The surface our binder covers belongs to an Lrp/AsnC ligand binding domain-containing protein from Paracoccaceae. It runs along a helix, through a loop and onto neighbouring strands. None of these binders has been made or tested; structures and outcomes alike are computed.

Here is the target: MQTVFVQIRCKPGTTYDVAFNIVLKEIHAELYSTSGEYDLLVKLIIPEGEDIGRYINERLCDVPGIERTLTTLTFKAF

And here is the starting binder, 67 residues long: SMSFEELSKFIIETIEKVKNNKLSQEEKRKLLRIAVLSAKKHTPKYTEGEKEIILSLVLELQRAVNQ

Predicted complex (target, then binder):
């Protein structure tokens, strides 16, 4: 399993619907609201052997209201 | 439709049920889905502060389900 973080910027007025739609994906994820340039932070636990970019895209591309994402890979938890 | 107070109470009670009952993971996920769909249906009319509280409760429920 690999941990990946995705920051999401949402179109104005869509943040709550974006968040609810992500929760409905029924994936191993934790979601947080954030301040600053991005509105949401998603912690994803991705199964070993998955293509990370494809895994994220397949699960987020159909969520209305997402303007931008920034994906942060992790390599080791200390 | 549900008021903010009614939906808040429902989600809080659902969190307690998930934490305190011997539910299967399937049953927990069903309860989460019900809560999220209720939130999507009713929150568009709420104030921004009320929406933030409901989102926080939904996310607390999600964490309890994912334990």
């Amino acid at each position: 399993m690999q941990t990946v973080f995705v920051q999401i910027r949402c179109k104005p007025g869509t943040t709550y619907d974006v968040a609810f739609n992500i929760v409905l994906k029924e994936i191993h994820a934790e979601l947080y609201s954030t301040s600053g340039e991005y509105d949401l932070l998603v912690k994803l636990i991705i199964p070993e052997g998955e293509d990370i970019g494809r895994y994220i895209n397949e699960r987020l591309c159909d969520v209305p209201g997402i303007e931008r994402t920034l994906t942060t890979l992790t390599f080791k938890a200390f | 439709s549900m008021s903010f107070e009614e939906l808040s109470k429902f989600i809080i009670e659902t969190i307690e049920k998930v934490k305190n009952n011997k539910l299967s993971q399937e049953e927990k996920r069903k309860l989460l889905r019900i809560a999220v769909l209720s939130a999507k249906k009713h929150t568009p009319k709420y104030t921004e502060g009320e929406k933030e509280i409901i989102l926080s409760l939904v996310l607390e429920l999600q964490r309890a389900v994912n334990q």

The target's helix presents Tyr16, Ala19, Phe20, Val23 and Leu24, with Asp17 and Asn21 alongside. Glu26 and His28 lie in the loop, and Ala29 to Ser33 form a strand. The binder meets them with its second and third helices. Every swap changes the binder, and each variant is compared with the reference, the best design so far.

Let's talk about Lys40→Asp/Glu48→Ser/Leu55→Gln. Lys40, in the second helix, pairs with the target's Asp17, hydrogen-bonds to Asn21 and touches Phe20 and Leu24. In the third helix, Glu48 grazes Tyr16, and Leu55 covers Tyr16, Ala19 and Phe20. The combination is predicted to hurt binding badly, and no reliable complex emerges. Charge repulsion from Asp17 and a polar group on a greasy patch are both plausible causes.

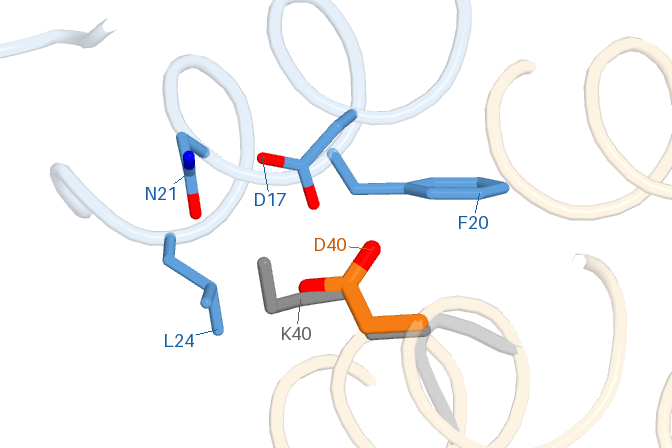
Lys40→Asp, overlaid on the earlier pose near Asp17, Phe20, Asn21 and Leu24, with the old side chain gray, the new one orange and target residues blue. Each close-up shows one of several predicted models, with close polar atoms joined by dashes; the description keeps to bonds found in a majority of the models.

Now take Leu55→Tyr alone, over that same Tyr16, Ala19 and Phe20 patch. Under this variant, interaction is predicted to be disfavoured. Tyrosine keeps those contacts and reaches Ser33, but the binder's Gln62 and Asn66 lose their hydrogen bonds to the target's Ala29 backbone, with Gln62 turning to His28. Perhaps accommodating the hydroxyl-tipped ring shifts the helix.

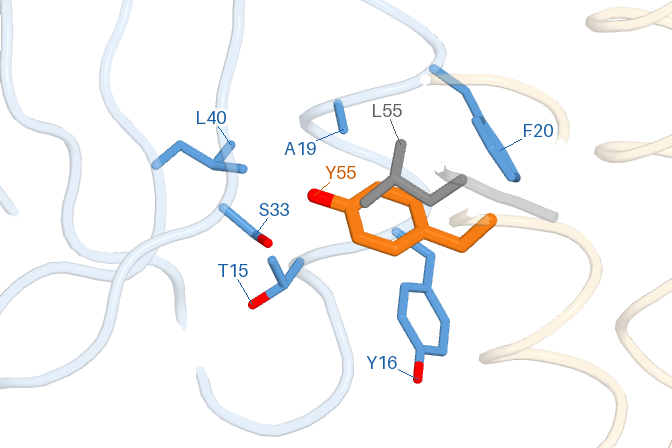
Leu55→Tyr beside the target's Tyr16, Ala19, Phe20 and Ser33.

Val36, in the second helix, rests on the target's Phe20, Val23 and Leu24. Upon Val36→Thr, the complex is predicted to form more readily, so this becomes the reference. Threonine, similar in shape, keeps the same partners. The binder's Thr43 now reaches Phe20 and Val58 reaches Val23, although Lys40 and Gln62 lose hydrogen bonds. A subtle reseating may explain the gain.

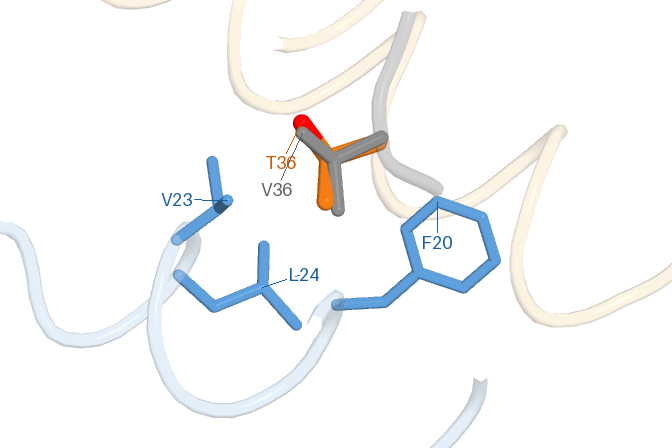
Val36→Thr with the target's Phe20, Val23 and Leu24.

Leu55→Arg again replaces the leucine covering Tyr16, Ala19 and Phe20. The predicted outcome for engagement is a large loss, with no dependable placement of the binder. Burying a charge against this nonpolar patch is probably too costly.

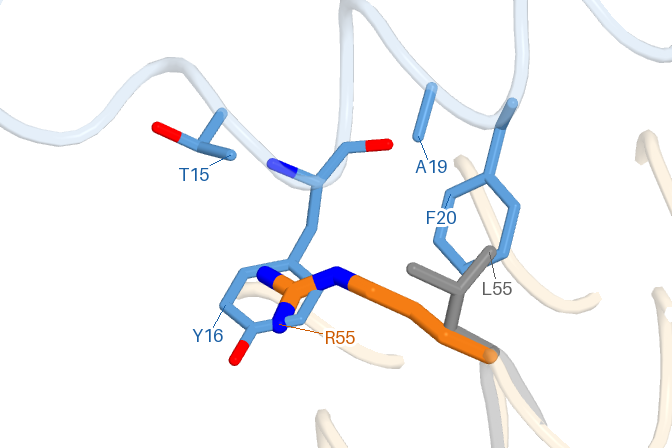
Leu55→Arg overlaid on the earlier pose, near Tyr16, Ala19 and Phe20.

Let's consider Lys40→His, where lysine pairs with the target's Asp17 and leans on Phe20. It is expected to hurt binding severely. Histidine touches Phe20 and Leu24 and hydrogen-bonds to Asn21, but the salt bridge goes, as does Thr36's contact with Phe20. A short, mostly neutral ring seems a poor substitute for a flexible, charged chain.

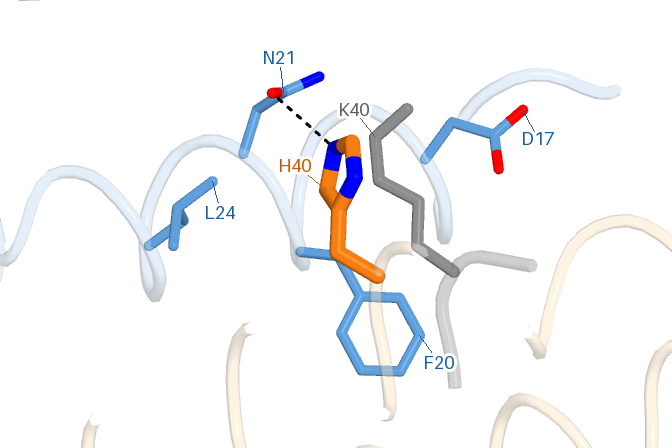
Lys40→His among the target's Asp17, Phe20, Asn21 and Leu24.

Further along the third helix, Gln62 lies against the target's His28. Under the Gln62→Phe variant, interaction is predicted to be favoured, and we carry it forward. The ring contacts both Glu26 and His28, while Lys40 regains Leu24. A broad nonpolar face probably covers this loop better than an amide does.

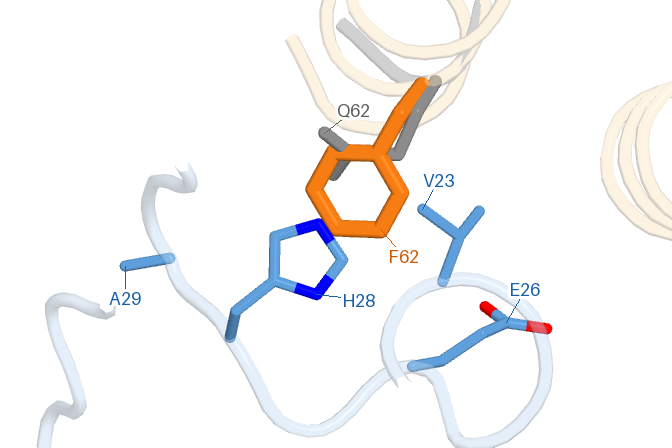
Gln62→Phe near the target's Val23, Glu26, His28 and Ala29.

Glu52, early in that helix, touches the target's Tyr16. Upon Glu52→Pro, the modelled complex forms about as readily, and the reference stays. Proline also touches Tyr16, suggesting that the acid contributes little here.

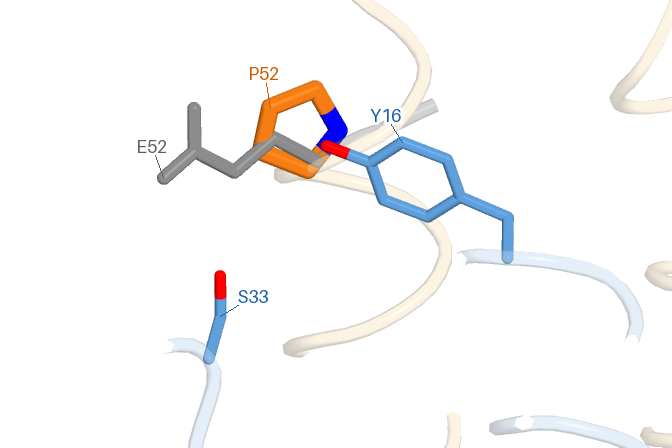
Glu52→Pro with the target's Tyr16 and Ser33.

Phe62→Arg replaces the ring lying against Glu26 and His28. The computed outcome for engagement is a loss. Arginine moves to Val23 and hydrogen-bonds to the Ala29 backbone, while the binder's Arg29 loses a salt bridge to Glu26. The new hydrogen bond apparently cannot repay what is given up.

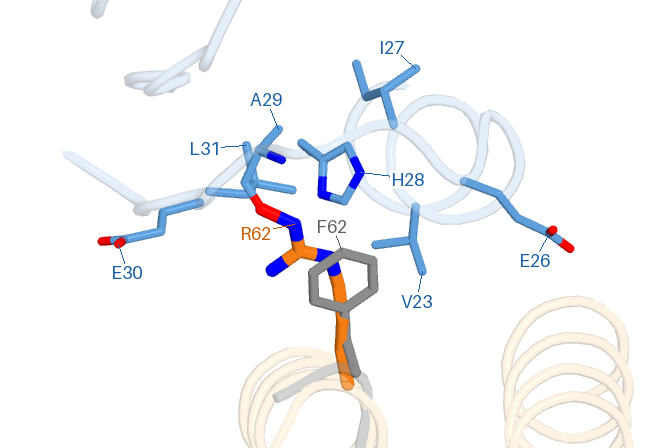
Phe62→Arg near the target's Val23, Glu26, His28 and Ala29.

Let's turn to Ala39→Trp, in the second helix, where a lone methyl meets the target's Phe20. It is predicted to hurt binding badly, leaving no credible bound arrangement. Most likely there is no room for an indole.

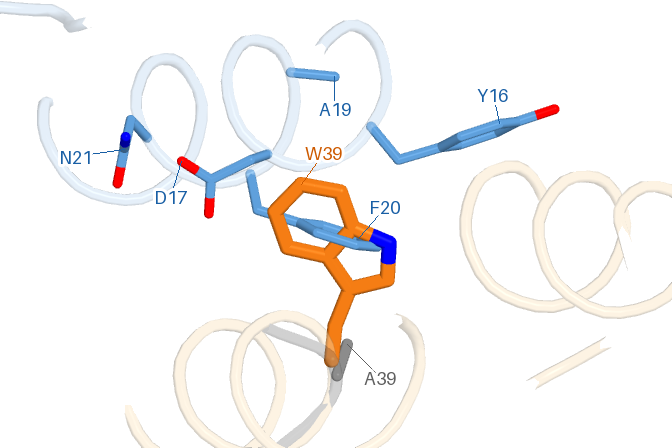
Ala39→Trp overlaid on the earlier pose, near Tyr16, Asp17 and Phe20.

Next comes Lys40→Ile/Glu48→Asp/Leu55→Phe. Lys40 pairs with Asp17 and touches Phe20, Asn21 and Leu24; Glu48 skims Tyr16; Leu55 covers its usual patch. Under this variant, predicted interaction is strongly disfavoured. Ile40 keeps only Phe20 and Asn21, Asp48 still skims Tyr16, and Phe55 adds Leu31. Given the histidine result, I suspect the missing lysine, but these swaps aren't separated.

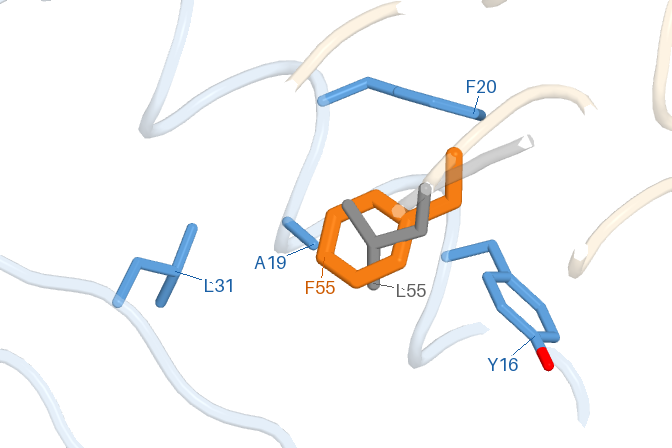
Leu55→Phe with the target's Tyr16, Ala19, Phe20 and Leu31.

Leu37, in the second helix, touches the target's Leu24. Upon Leu37→Ile, the complex is expected to form about as readily, so we keep leucine. Isoleucine makes the same contact, and either hydrophobic shape seems to serve.

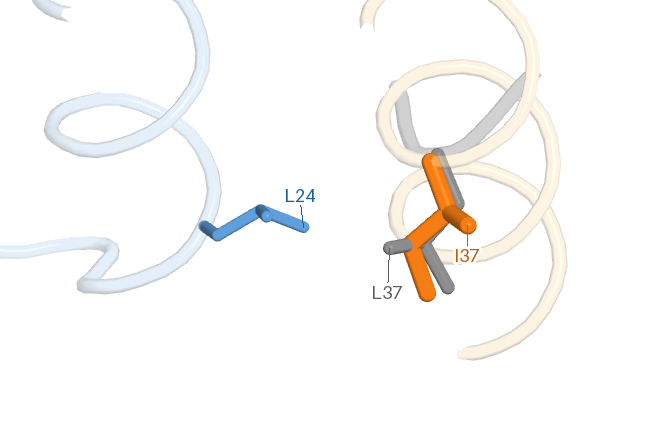
Leu37→Ile against the target's Leu24.

Leu32→Ile makes the same exchange earlier in that helix, where leucine only brushes Val23 and Glu26. The predicted outcome for engagement is a loss. Isoleucine sits more firmly on Val23, so the contacts don't explain it.

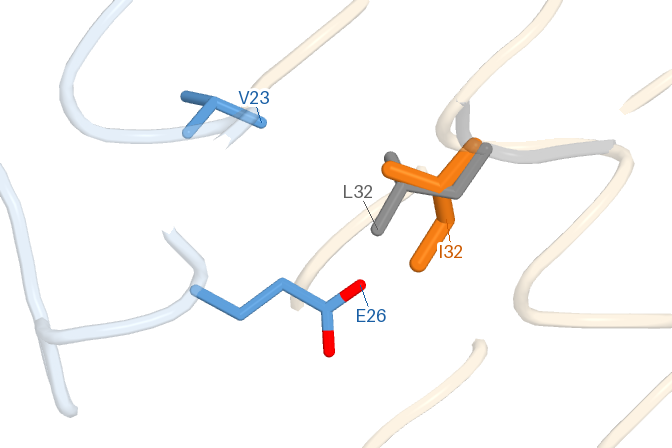
Leu32→Ile near the target's Val23 and Glu26.

Let's look at Ser8→Lys/Phe10→Tyr/Leu55→Phe. Ser8 and Phe10, in the first helix, make no lasting target contact, while Leu55 covers Tyr16, Ala19 and Phe20. Predicted binding hardly changes, and the reference stands. Lys8 and Tyr10 stay off the interface, and Phe55 trades Phe20 for Ser33. Phe62 gains Val23 and Ala29, but Arg29's salt bridge goes, so gains and losses may cancel.

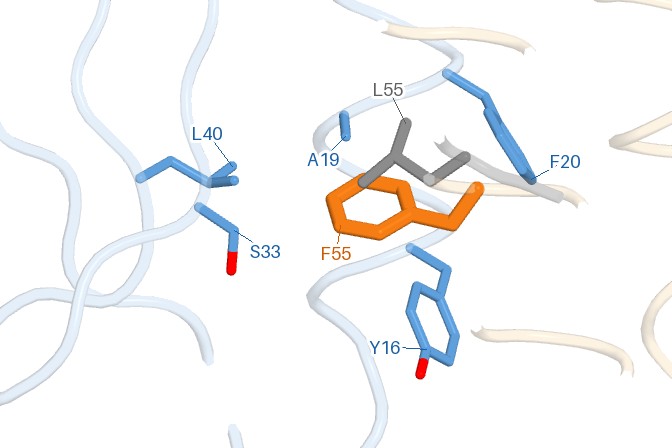
Leu55→Phe with the target's Tyr16, Ala19, Phe20 and Ser33.

Leu55→Phe/Glu60→Gln/Arg63→Asn changes that same leucine and two third-helix residues with no persistent target contact. Under this variant, interaction is predicted to be favoured, and all three swaps enter the reference. Phe55 spans the target's Tyr16, Ala19, Ser33 and Leu40, while Gln60 stays clear. Asn63 touches Glu30 and hydrogen-bonds to the Leu31 backbone, and the binder's Leu59 reaches Tyr32. Arg33 takes over from Arg29 in pairing with Glu26, and Lys40 loses its salt bridge to Asp17. A broader grip on the strand may explain the gain, though no single swap can claim it.

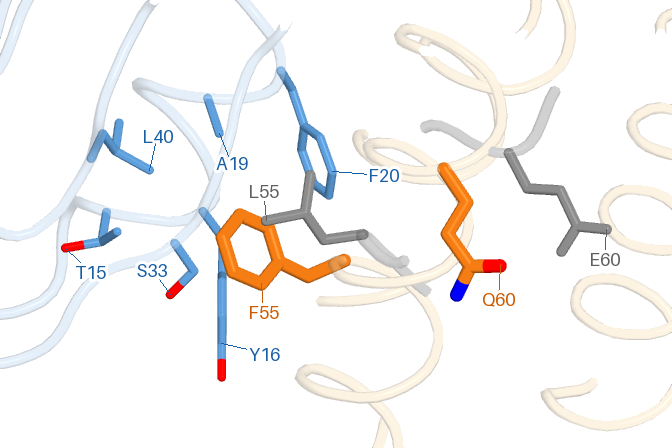
Leu55→Phe and Glu60→Gln, with the target's Tyr16, Ala19, Ser33 and Leu40.

In Leu32→Lys/Lys51→Tyr/Glu52→Asp, the outgoing leucine touches Val23, the lysine lies along Tyr16, and the glutamate just grazes that ring. Upon these swaps, the modelled complex forms far less readily. Lys32 pairs with Glu26, Tyr51 contacts Tyr16 and Phe20, and Asp52 hydrogen-bonds to Tyr16. However, Arg33 loses Glu26, and Phe55 leaves Ser33 and Leu40 for Phe20. The new contacts may simply displace more useful ones.

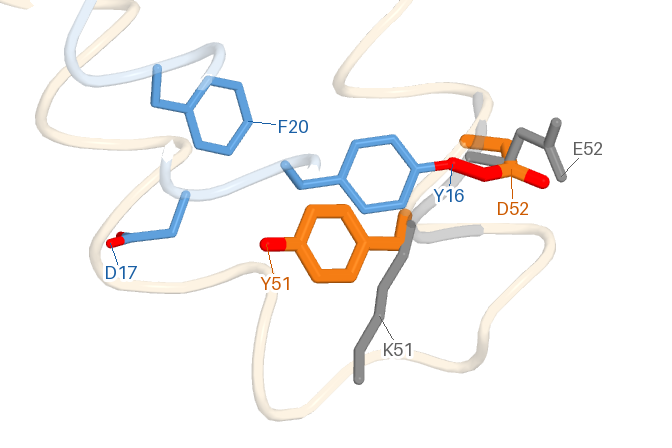
Lys51→Tyr and Glu52→Asp near the target's Tyr16, Asp17 and Phe20.

Val58→Tyr enlarges a third-helix residue nestled against the target's Phe20 and Val23. The predicted outcome for engagement is a large loss, and no trustworthy complex is found. The ring probably overfills a tight space.

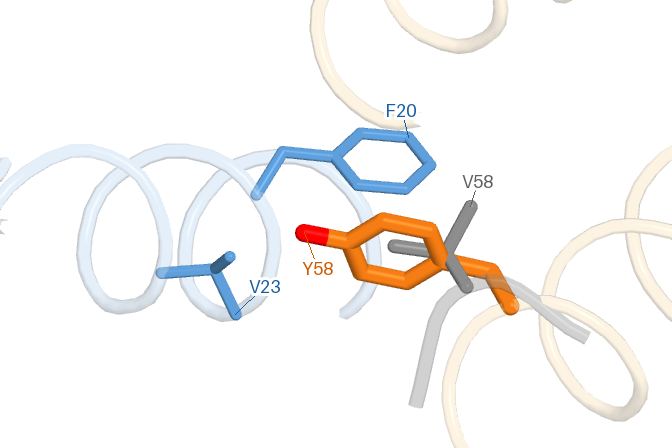
Val58→Tyr overlaid on the earlier pose, beside Phe20 and Val23.

So the best design carries Val36→Thr/Leu55→Phe/Glu60→Gln/Gln62→Phe/Arg63→Asn. It is predicted to bind far better than the start, with a confidently modelled interface.

Here is its sequence: SMSFEELSKFIIETIEKVKNNKLSQEEKRKLLRIATLSAKKHTPKYTEGEKEIIFSLVLQLFNAVNQ

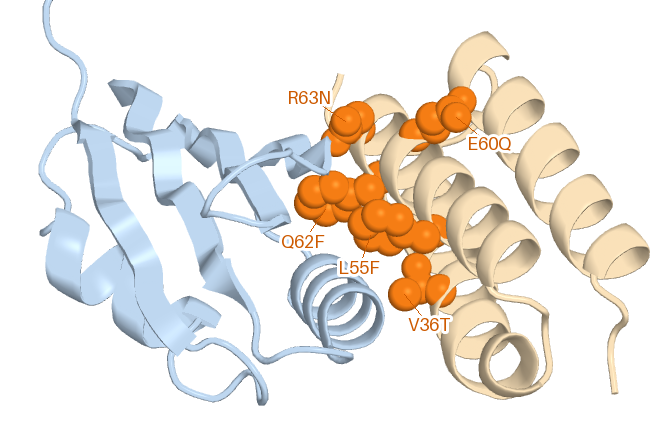
The whole final complex, with the target pale blue, the binder pale orange and the changed side chains as orange spheres.

What does this target want? Around its Phe20, Val23 and Leu24, the predictions favour compact binder side chains: Thr36, Ala39 and Val58, flanked by Leu32 and by leucine or isoleucine at 37. They favour lysine at 40, although the best design does without its salt bridge and uses it to touch Phe20 and hydrogen-bond to Asn21. Over Tyr16 and Ala19, they favour a nonpolar residue at 55, either leucine or, in suitable company, phenylalanine.

Toward the loop and strand, they favour Phe62, which ends up against Val23, Ala29, Glu30 and Leu31. In the best model, Leu59 covers Leu31 and Tyr32, Asn63 and Asn66 hydrogen-bond to the strand's backbone, and Arg33 pairs with Glu26. The predictions argue against large rings at 39 and 58, arginine at 55 or 62, tyrosine at 55 and isoleucine at 32, and they warn that an added contact need not make a better binder.